Sequence variants of a nanobody designed against the SUI1 domain of translation machinery-associated protein 22

The target was the SUI1 domain of translation machinery-associated protein 22 from Scheffersomyces stipitis. The site comprised a basic loop with its flanking strands, a helix end with the loop following it, and a neighbouring acidic patch.

Target sequence: VLIKRIERNRRKHIISISGLEVFNIDMKKLAKTFASKFATGASVTKTADKKEEILVQGDVSDEAKEYIEKLL

Starting nanobody sequence: QVQLQESGGGLVQPGGSLRLSCAASGFGYEILYESWVRQAPGEGREWVSSINVDDGYAYYDDSVKGRFTIARDNVKNTLYLLMDSLKSDDTAVYYCTTRVRDYRTGRKFNVWGQGTQVTVSS

Modelled complex:
């Protein structure tokens, strides 16, 4: 599982979460959970190598990591 | 500390419009982004819209795009949600929430308002 924090500027961050395929996690359901939990936009997208990732708007990487660790 | 107070909810017919307001007060925190979240009876909370404080970039859930507009008045320190073309599915308690960074500790978290009821009924 890889969680990347992408900083657009000091206050604009996007969190990329990938590597979840091997755990049979419903990616769309998890994205919806993050959107409601962090009160922000979250969606599933495909990377250049056709794997899936969740993109979450906002600097929420620590909380997202904690939640994913509880799932696994 | 930051405090949020919503207003502007009410009863409206389908196709109608409402403007929600969220007045923010307090200090000691850096505001990162502001959001509206709604909760219908018996359901979980659903993200509606957010706006970044520093550049005003707004983003929306697909279910409200083209109908709702989030806006901020920096002079009044007030967040707005302009709701047009309301449908019965929009009936919910609408919460204002703000993602902040505590200057003292660096901790990031969301502060929530008390909610305002929006009812759309024919």
């Amino acid at each position: 599982v890889l969680i990347k924090r992408i900083e657009r500027n000091r206050r604009k961050h996007i969190i990329s979460i990938s590597g979840l395929e091997v755990f049979n996690i419903d990616m769309k359901k998890l994205a919806k959970t993050f959107a409601s939990k962090f009160a922000t936009g979250a969606s599933v997208t495909k990377t250049a190598d056709k794997k899936e990732e969740i993109l979450v708007q906002g600097d929420v990487s620590d909380e997202a990591k904690e939640y994913i660790e509880k799932l696994l | 500390q930051v405090q949020l107070q919503e207003s502007g909810g009410g009863l409206v017919q389908p196709g109608g419009s409402l403007r929600l307001s969220c007045a923010a007060s307090g200090f000691g925190y850096e505001i990162l982004y502001e959001s509206w979240v709604r909760q219908a009876p018996g359901e979980g909370r659903e993200w509606v819209s957010s706006i970044n404080v520093d550049d005003g970039y707004a983003y929306y859930d697909d279910s409200v795009k083209g109908r709702f507009t989030i806006a901020r008045d920096n002079v009044k320190n007030t967040l707005y949600l302009l709701m047009d073309s309301l449908k019965s599915d929009d009936t919910a308690v609408y919460y204002c929430t703000t993602r902040v960074r505590d200057y003292r500790t660096g901790r990031k978290f969301n502060v929530w308002g008390q909610g305002t009821q929006v009812t759309v009924s024919s």

Residues were numbered sequentially along each chain, without an antibody numbering scheme. All structures and binding outcomes were computational estimates, and none was measured.

In the starting model, the binder's Glu30 and Asp55 paired with target Arg11 and Lys12, respectively. Binder Tyr33, Ser35, Val37, Trp47, Ser50 and Tyr59 gathered around the target segment from Phe38 to Gly41, while Arg99 and Lys108 of CDR3 met target Glu63 and Asp59. Each variant was made from and compared with the best design so far, termed the parent sequence.

E34Q+N52Y was predicted to boost binding slightly, and both changes were carried forward. In CDR2, Asn52 had only grazed target Lys12, whereas the larger tyrosine lay against it and hydrogen-bonded to the backbone of target Gly58. Binder residue 34 made no persistent contact in either form. The added reach may have helped, although the two changes were not separated.

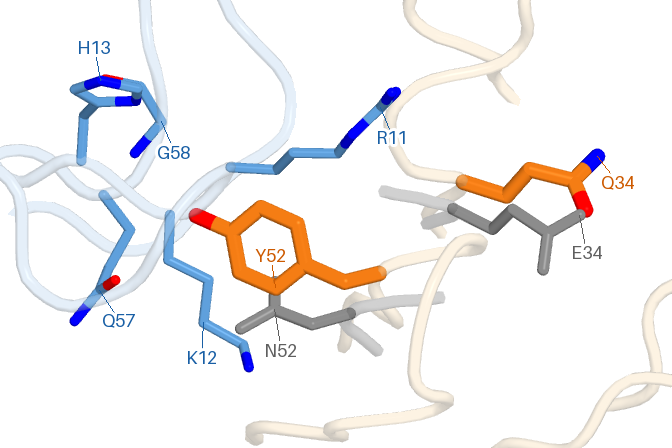
N52Y and E34Q are shown with target Lys12, His13 and Gly58, with old side chains in gray, new ones in orange and target residues in blue. The close-ups each come from a single predicted structure, whose polar contacts are dashed; some don't hold up in repeat predictions, and the text doesn't count them.

D55R+T97V+R99K came out slightly behind in the prediction and was dropped. Reversing the charge at binder position 55 removed the salt bridge to target Lys12 and placed an arginine near target Arg11. In CDR3, Val97 and Lys99 preserved contacts with target Ala39 and Glu63, so repulsion at the basic loop was a plausible cause.

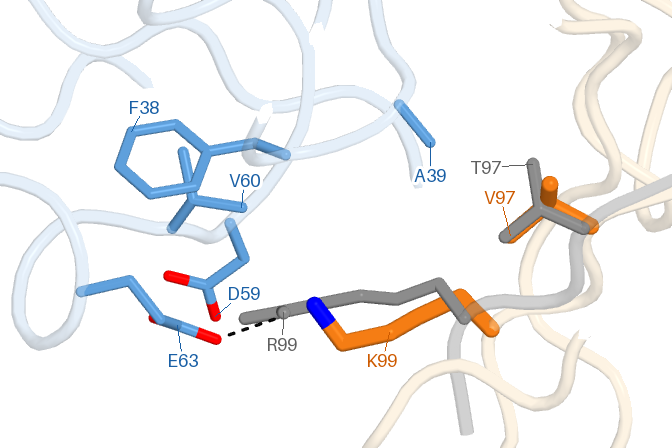
R99K and T97V are shown with target Ala39, Asp59 and Glu63.

N110E was predicted to be neutral and was not retained. Asn110 of CDR3 had hydrogen-bonded to the backbone of target Phe38, and glutamate rested against that residue instead, apparently an even exchange.

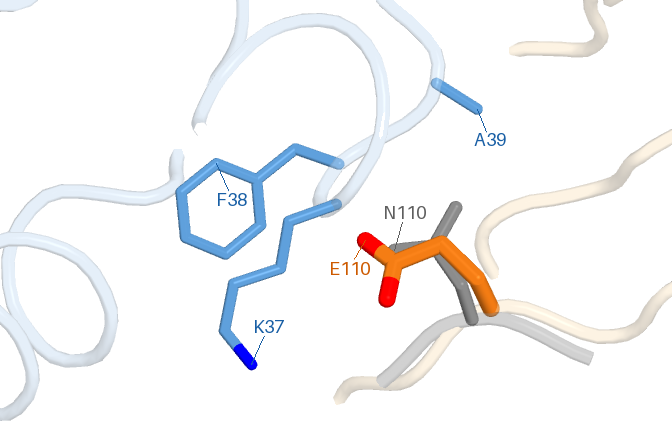
N110E is shown beside target Lys37, Phe38 and Ala39.

Y52S left predicted binding essentially unchanged, so the parent sequence stood. The short serine gave up the tyrosine's contacts with target Lys12 and Gly58, and binder Asp55 lost its salt bridge. New interactions elsewhere, including a backbone hydrogen bond from binder Asp54 to target Arg11, may have compensated.

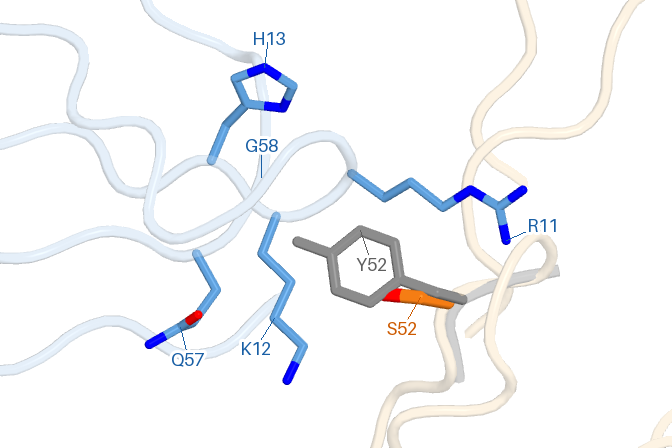
Y52S is shown with target Lys12, His13 and Gly58.

Y33D+D55E+K108N came out level in the prediction and was not kept. Binder Asp33 lost the tyrosine's hydrogen bond to the target Phe38 backbone and its contact with target Thr40. The longer Glu55 of the binder paired with target Arg10 in place of Lys12, and binder Asn108 replaced a salt bridge to target Asp59 with hydrogen bonds. Losses and gains may have cancelled.

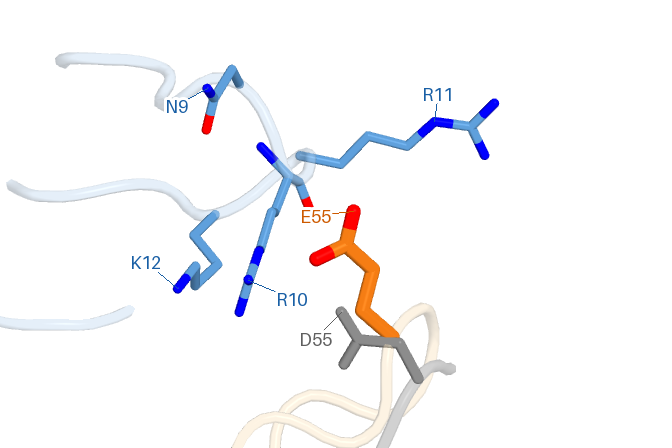
D55E is shown with the target segment from Asn9 to Lys12.

Y52S+K108R was predicted neither to stabilize nor to destabilize the complex, and was set aside. Serine again lost contact with target Lys12 and Gly58. Arg108 in CDR3 kept the salt bridge to target Asp59 and also leaned against it, consistent with either basic side chain suiting this acidic patch.

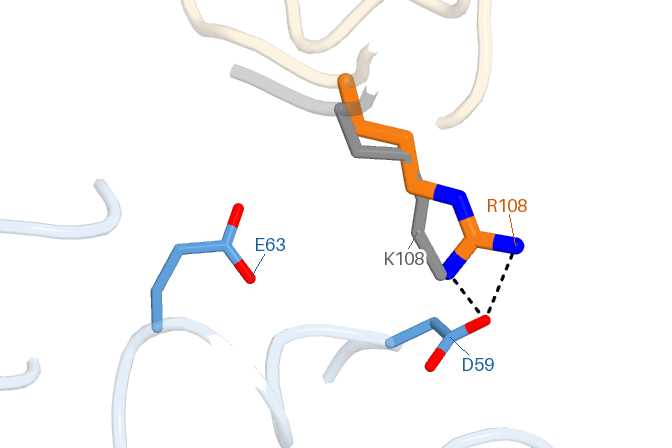
K108R is shown with target Asp59 and Glu63.

With Y33I, the modelled interface was no better or worse, and tyrosine was retained. Isoleucine, which has no hydroxyl, lost the hydrogen bond to target Phe38 and the contact with Thr40, and merely brushed target Gly58. Closer engagement of the target's basic loop by binder Glu30 and Leu32 may have offset this.

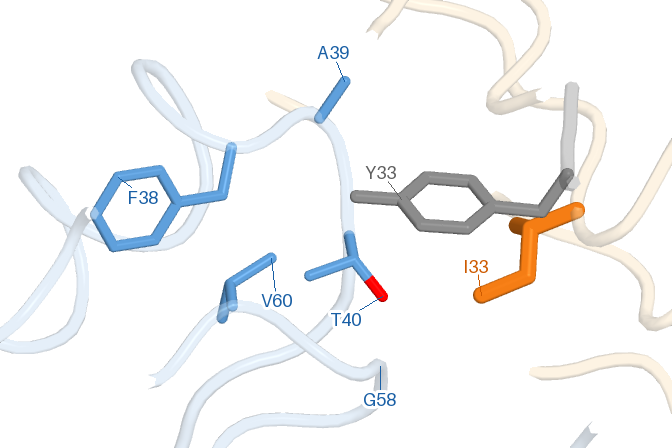
Y33I is shown with target Phe38, Thr40 and Gly58.

D54E was predicted to be slightly beneficial and entered the parent sequence. This CDR2 residue stayed against target Arg11 and gained a hydrogen bond to target Asn9, while binder Glu30 and Leu32 also settled against that arginine. The extra methylene probably extended the carboxylate's reach while keeping a charge suited to the basic loop.

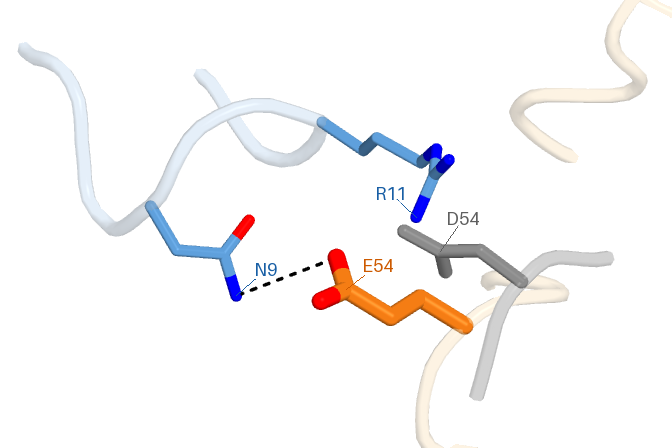
D54E is shown with target Asn9 and Arg11.

T97V alone had no appreciable effect on predicted binding and was not adopted. Threonine and valine have similar shapes, and both touched target Ala39, suggesting that the hydroxyl at this CDR3 position mattered little.

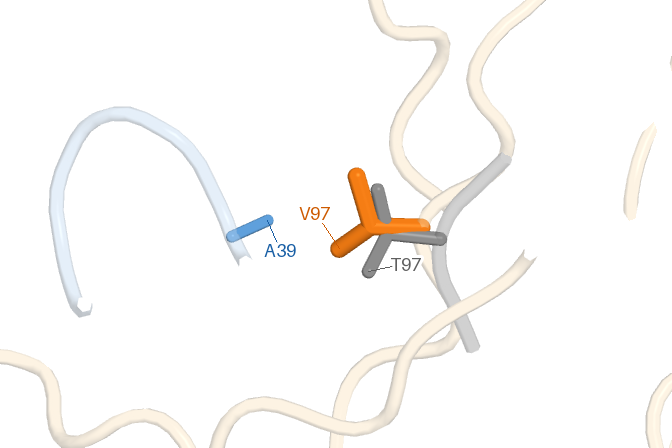
T97V is shown beside target Ala39.

Y52N was predicted to diminish binding and was rejected. In this parent sequence the tyrosine lay against target Lys12 and hydrogen-bonded to target Gln57 and the His13 and Gly58 backbones, whereas asparagine only skimmed His13. Binder Glu30 and Leu32 also let go of target Arg11. Since serine had been tolerated in an earlier parent sequence, loss of the ring alone was an incomplete explanation.

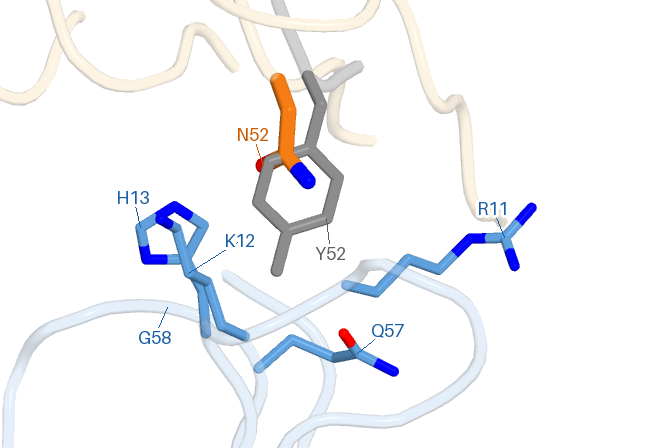
Y52N is shown with target Lys12, His13, Gln57 and Gly58.

L32Y+Q34M+T97V was predicted to be neutral, leaving the parent sequence in place. In CDR1, Tyr32 did not maintain the leucine's contact with target Arg11, and Met34, like glutamine, had no lasting partner on the target. Binder Val97 still met target Ala39. A new salt bridge from binder Glu54 to target Arg10 may have balanced the contacts lost by CDR1.

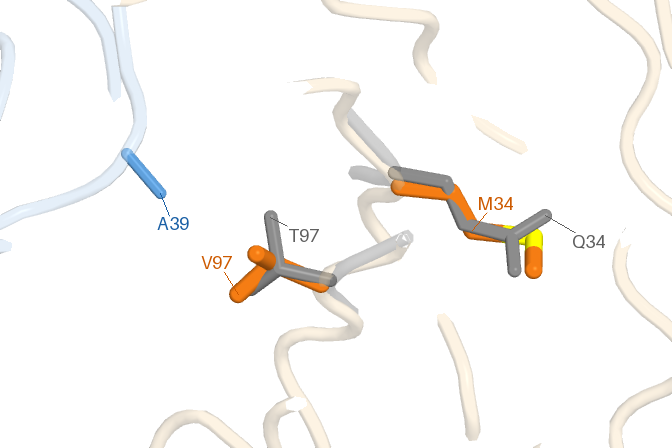
T97V and Q34M are shown with target Ala39.

E30N came out about even in the prediction and was not carried forward. The uncharged asparagine lost both the salt bridge and the close contact with target Arg11. This CDR1 charge therefore seemed dispensable here, perhaps because binder Asp55 and Tyr57 picked up contacts with target Arg10 and Lys12.

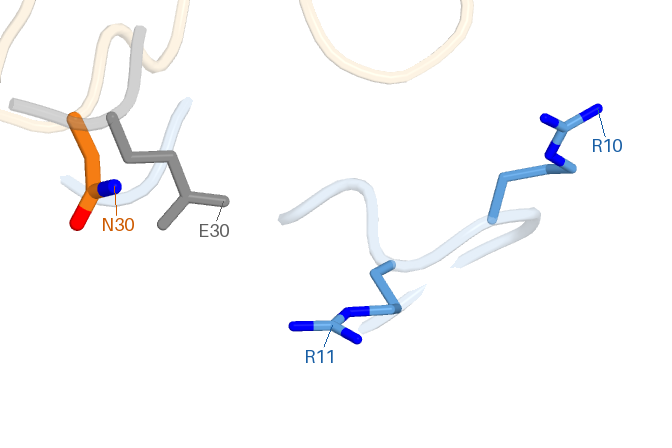
E30N is shown with target Arg10 and Arg11.

With I31Y+L32Y+Y52N, the modelled interface improved, and this variant became the parent sequence. The new residues converged on target Arg11. Binder Tyr31 bonded to it through its own backbone, where isoleucine had made no stable contact, and binder Tyr32 lay against it. Binder Asn52 traded the tyrosine's hydrogen bonds for one to the arginine's backbone, while still touching target Lys12. Because Y52N alone had been deleterious in the prediction, its effect appeared to depend on the accompanying CDR1 residues.

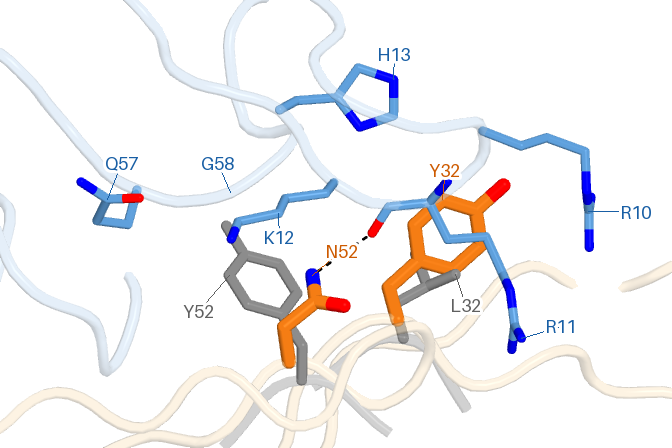
Y52N and L32Y are shown with target Arg10, Arg11, Lys12 and His13.

Y59L was predicted to destabilize the complex and was discarded. Tyr59 of CDR2 had hydrogen-bonded to target Thr40 and spanned target Gly41 and Gln57. Leucine kept only the Gln57 contact, suggesting that bridging these segments called for the ring's length and its hydroxyl.

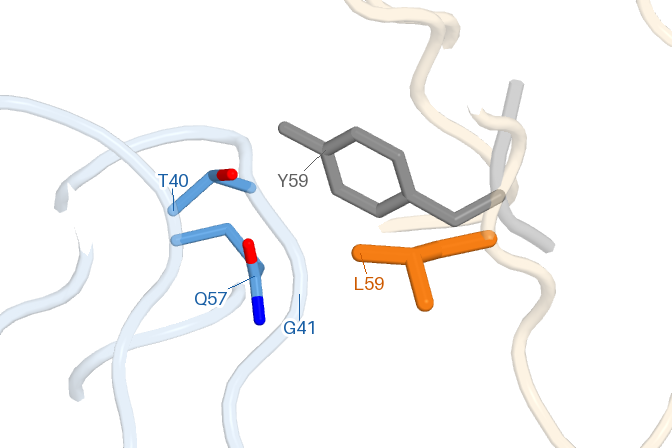
Y59L is shown with target Thr40, Gly41 and Gln57.

Y32L came out behind in the prediction, so tyrosine stayed. Leucine did not hold the contact with target Arg11, and binder Glu30 lost its salt bridges to target Arg10 and Arg11. This single change supported a role for binder Tyr32 in this parent sequence, possibly as a flat surface that steadied the arginine against CDR1.

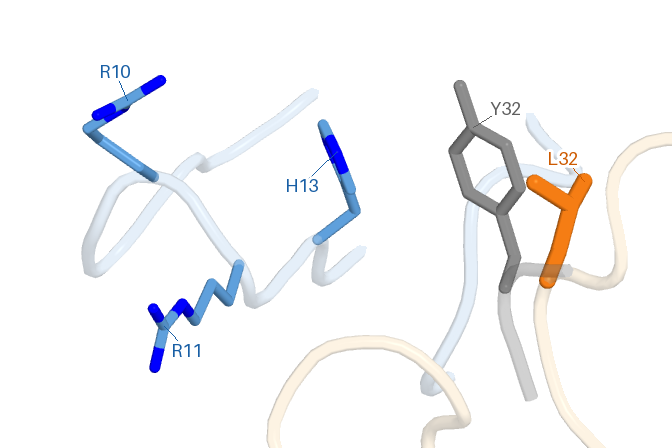
Y32L is shown with target Arg10, Arg11 and His13.

Y33N+S35Y was predicted to be strongly deleterious and was not kept. The binder could no longer be placed reliably on the target, so no new contacts could be interpreted. Its Tyr33 and Ser35 had hydrogen-bonded to the backbones of target Phe38 and Ala39. Earlier parent sequences had tolerated other residues at position 33, making crowding by a bulky residue 35 the likelier cause, although that change was not tested alone.

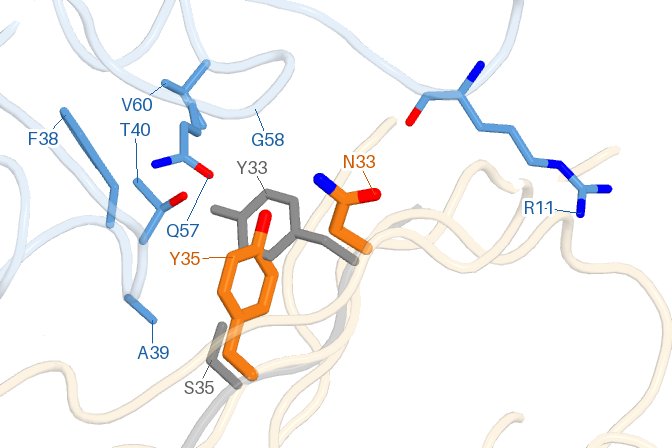
Y33N and S35Y are shown with target Phe38, Ala39, Thr40 and Gly58.

G56D was predicted to stabilize the complex and was carried forward. Neither glycine nor aspartate at this CDR2 position touched the target consistently, and the only contact gained was between binder Glu54 and target Asn9. The contacts did not readily explain the result, although a stiffer loop or added negative charge facing a basic region could have contributed.

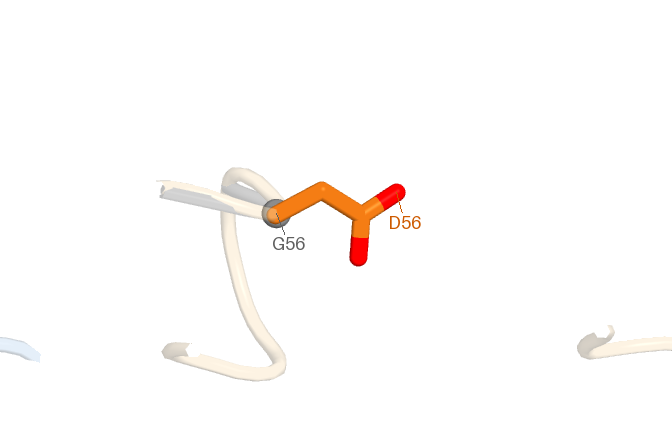
G56D is shown with no target residue near enough to be drawn.

T97V, applied to this parent sequence, was predicted to be neutral, and threonine remained. Valine sat more snugly against target Ala39, but binder Trp112 lost contact with the same residue and binder Glu54 lost some of its hold on target Arg11.

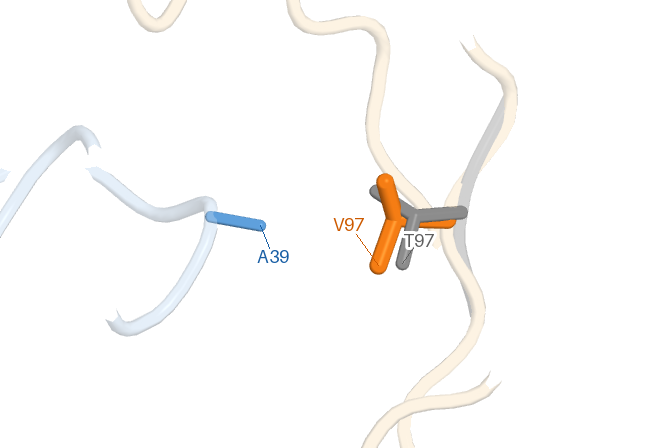
T97V is shown next to target Ala39.

With Y32L+N52S+R99Y, the modelled interface deteriorated sharply, and the variant was rejected. Binder Leu32 and Ser52 lost contact with the target, and binder Glu30 and Tyr31 also released target Arg11. In CDR3, Tyr99 touched target Val60 but replaced the salt bridge to target Glu63 with a hydrogen bond and lost the bond to the target Asp59 backbone. Disturbing the basic loop and acidic patch together probably explained the large decline, which could not be assigned to one change.

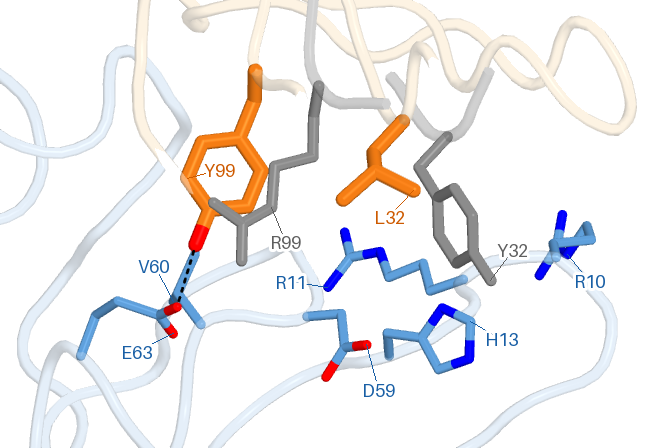
R99Y and Y32L are shown with target Arg11, Asp59, Val60 and Glu63.

The best design overall was the variant that introduced G56D, which carried I31Y+L32Y+E34Q+D54E+G56D relative to the start, with position 52 back at asparagine. It came out far ahead of the starting nanobody in the prediction, and its interface was modelled with moderate confidence.

Final nanobody sequence: QVQLQESGGGLVQPGGSLRLSCAASGFGYEYYYQSWVRQAPGEGREWVSSINVEDDYAYYDDSVKGRFTIARDNVKNTLYLLMDSLKSDDTAVYYCTTRVRDYRTGRKFNVWGQGTQVTVSS

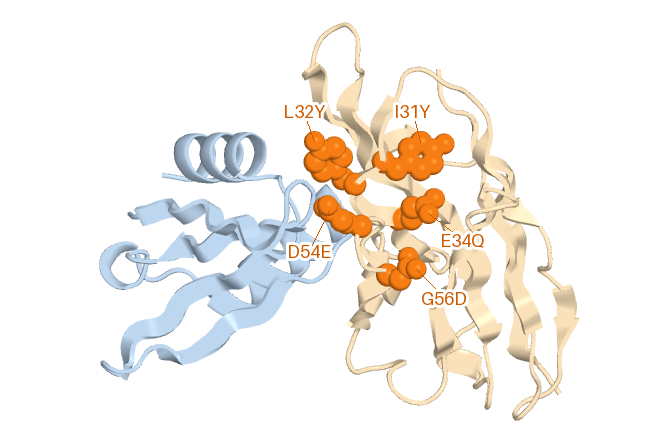
The final complex is shown with the target in pale blue, the binder in pale orange and side chains differing from the start as orange spheres.

Overall, the predictions favored a binder that surrounded target Arg11 and its neighbours with aromatic and acidic residues: tyrosine at 32, alongside Tyr31 and Asn52, and glutamate at 54, with aspartate at 56 outside direct contact. Against target Phe38 to Gly41, they favored binder Tyr59 and probably a small polar residue at 35, supported by the binder's Val37, Trp47 and Ser50, which were never varied. Basic residues at binder positions 99 and 108 complemented target Glu63 and Asp59, although a variant with Asn108 was tolerated. Binder positions 30, 33, 97 and 110 accepted the single changes tried. The predictions argued against leucine at 59, or at 32 once Tyr31 and Asn52 were present. On the less direct evidence of combined changes, they also disfavored a positive charge at 55, loss of the charge at 99 and a bulky side chain at 35.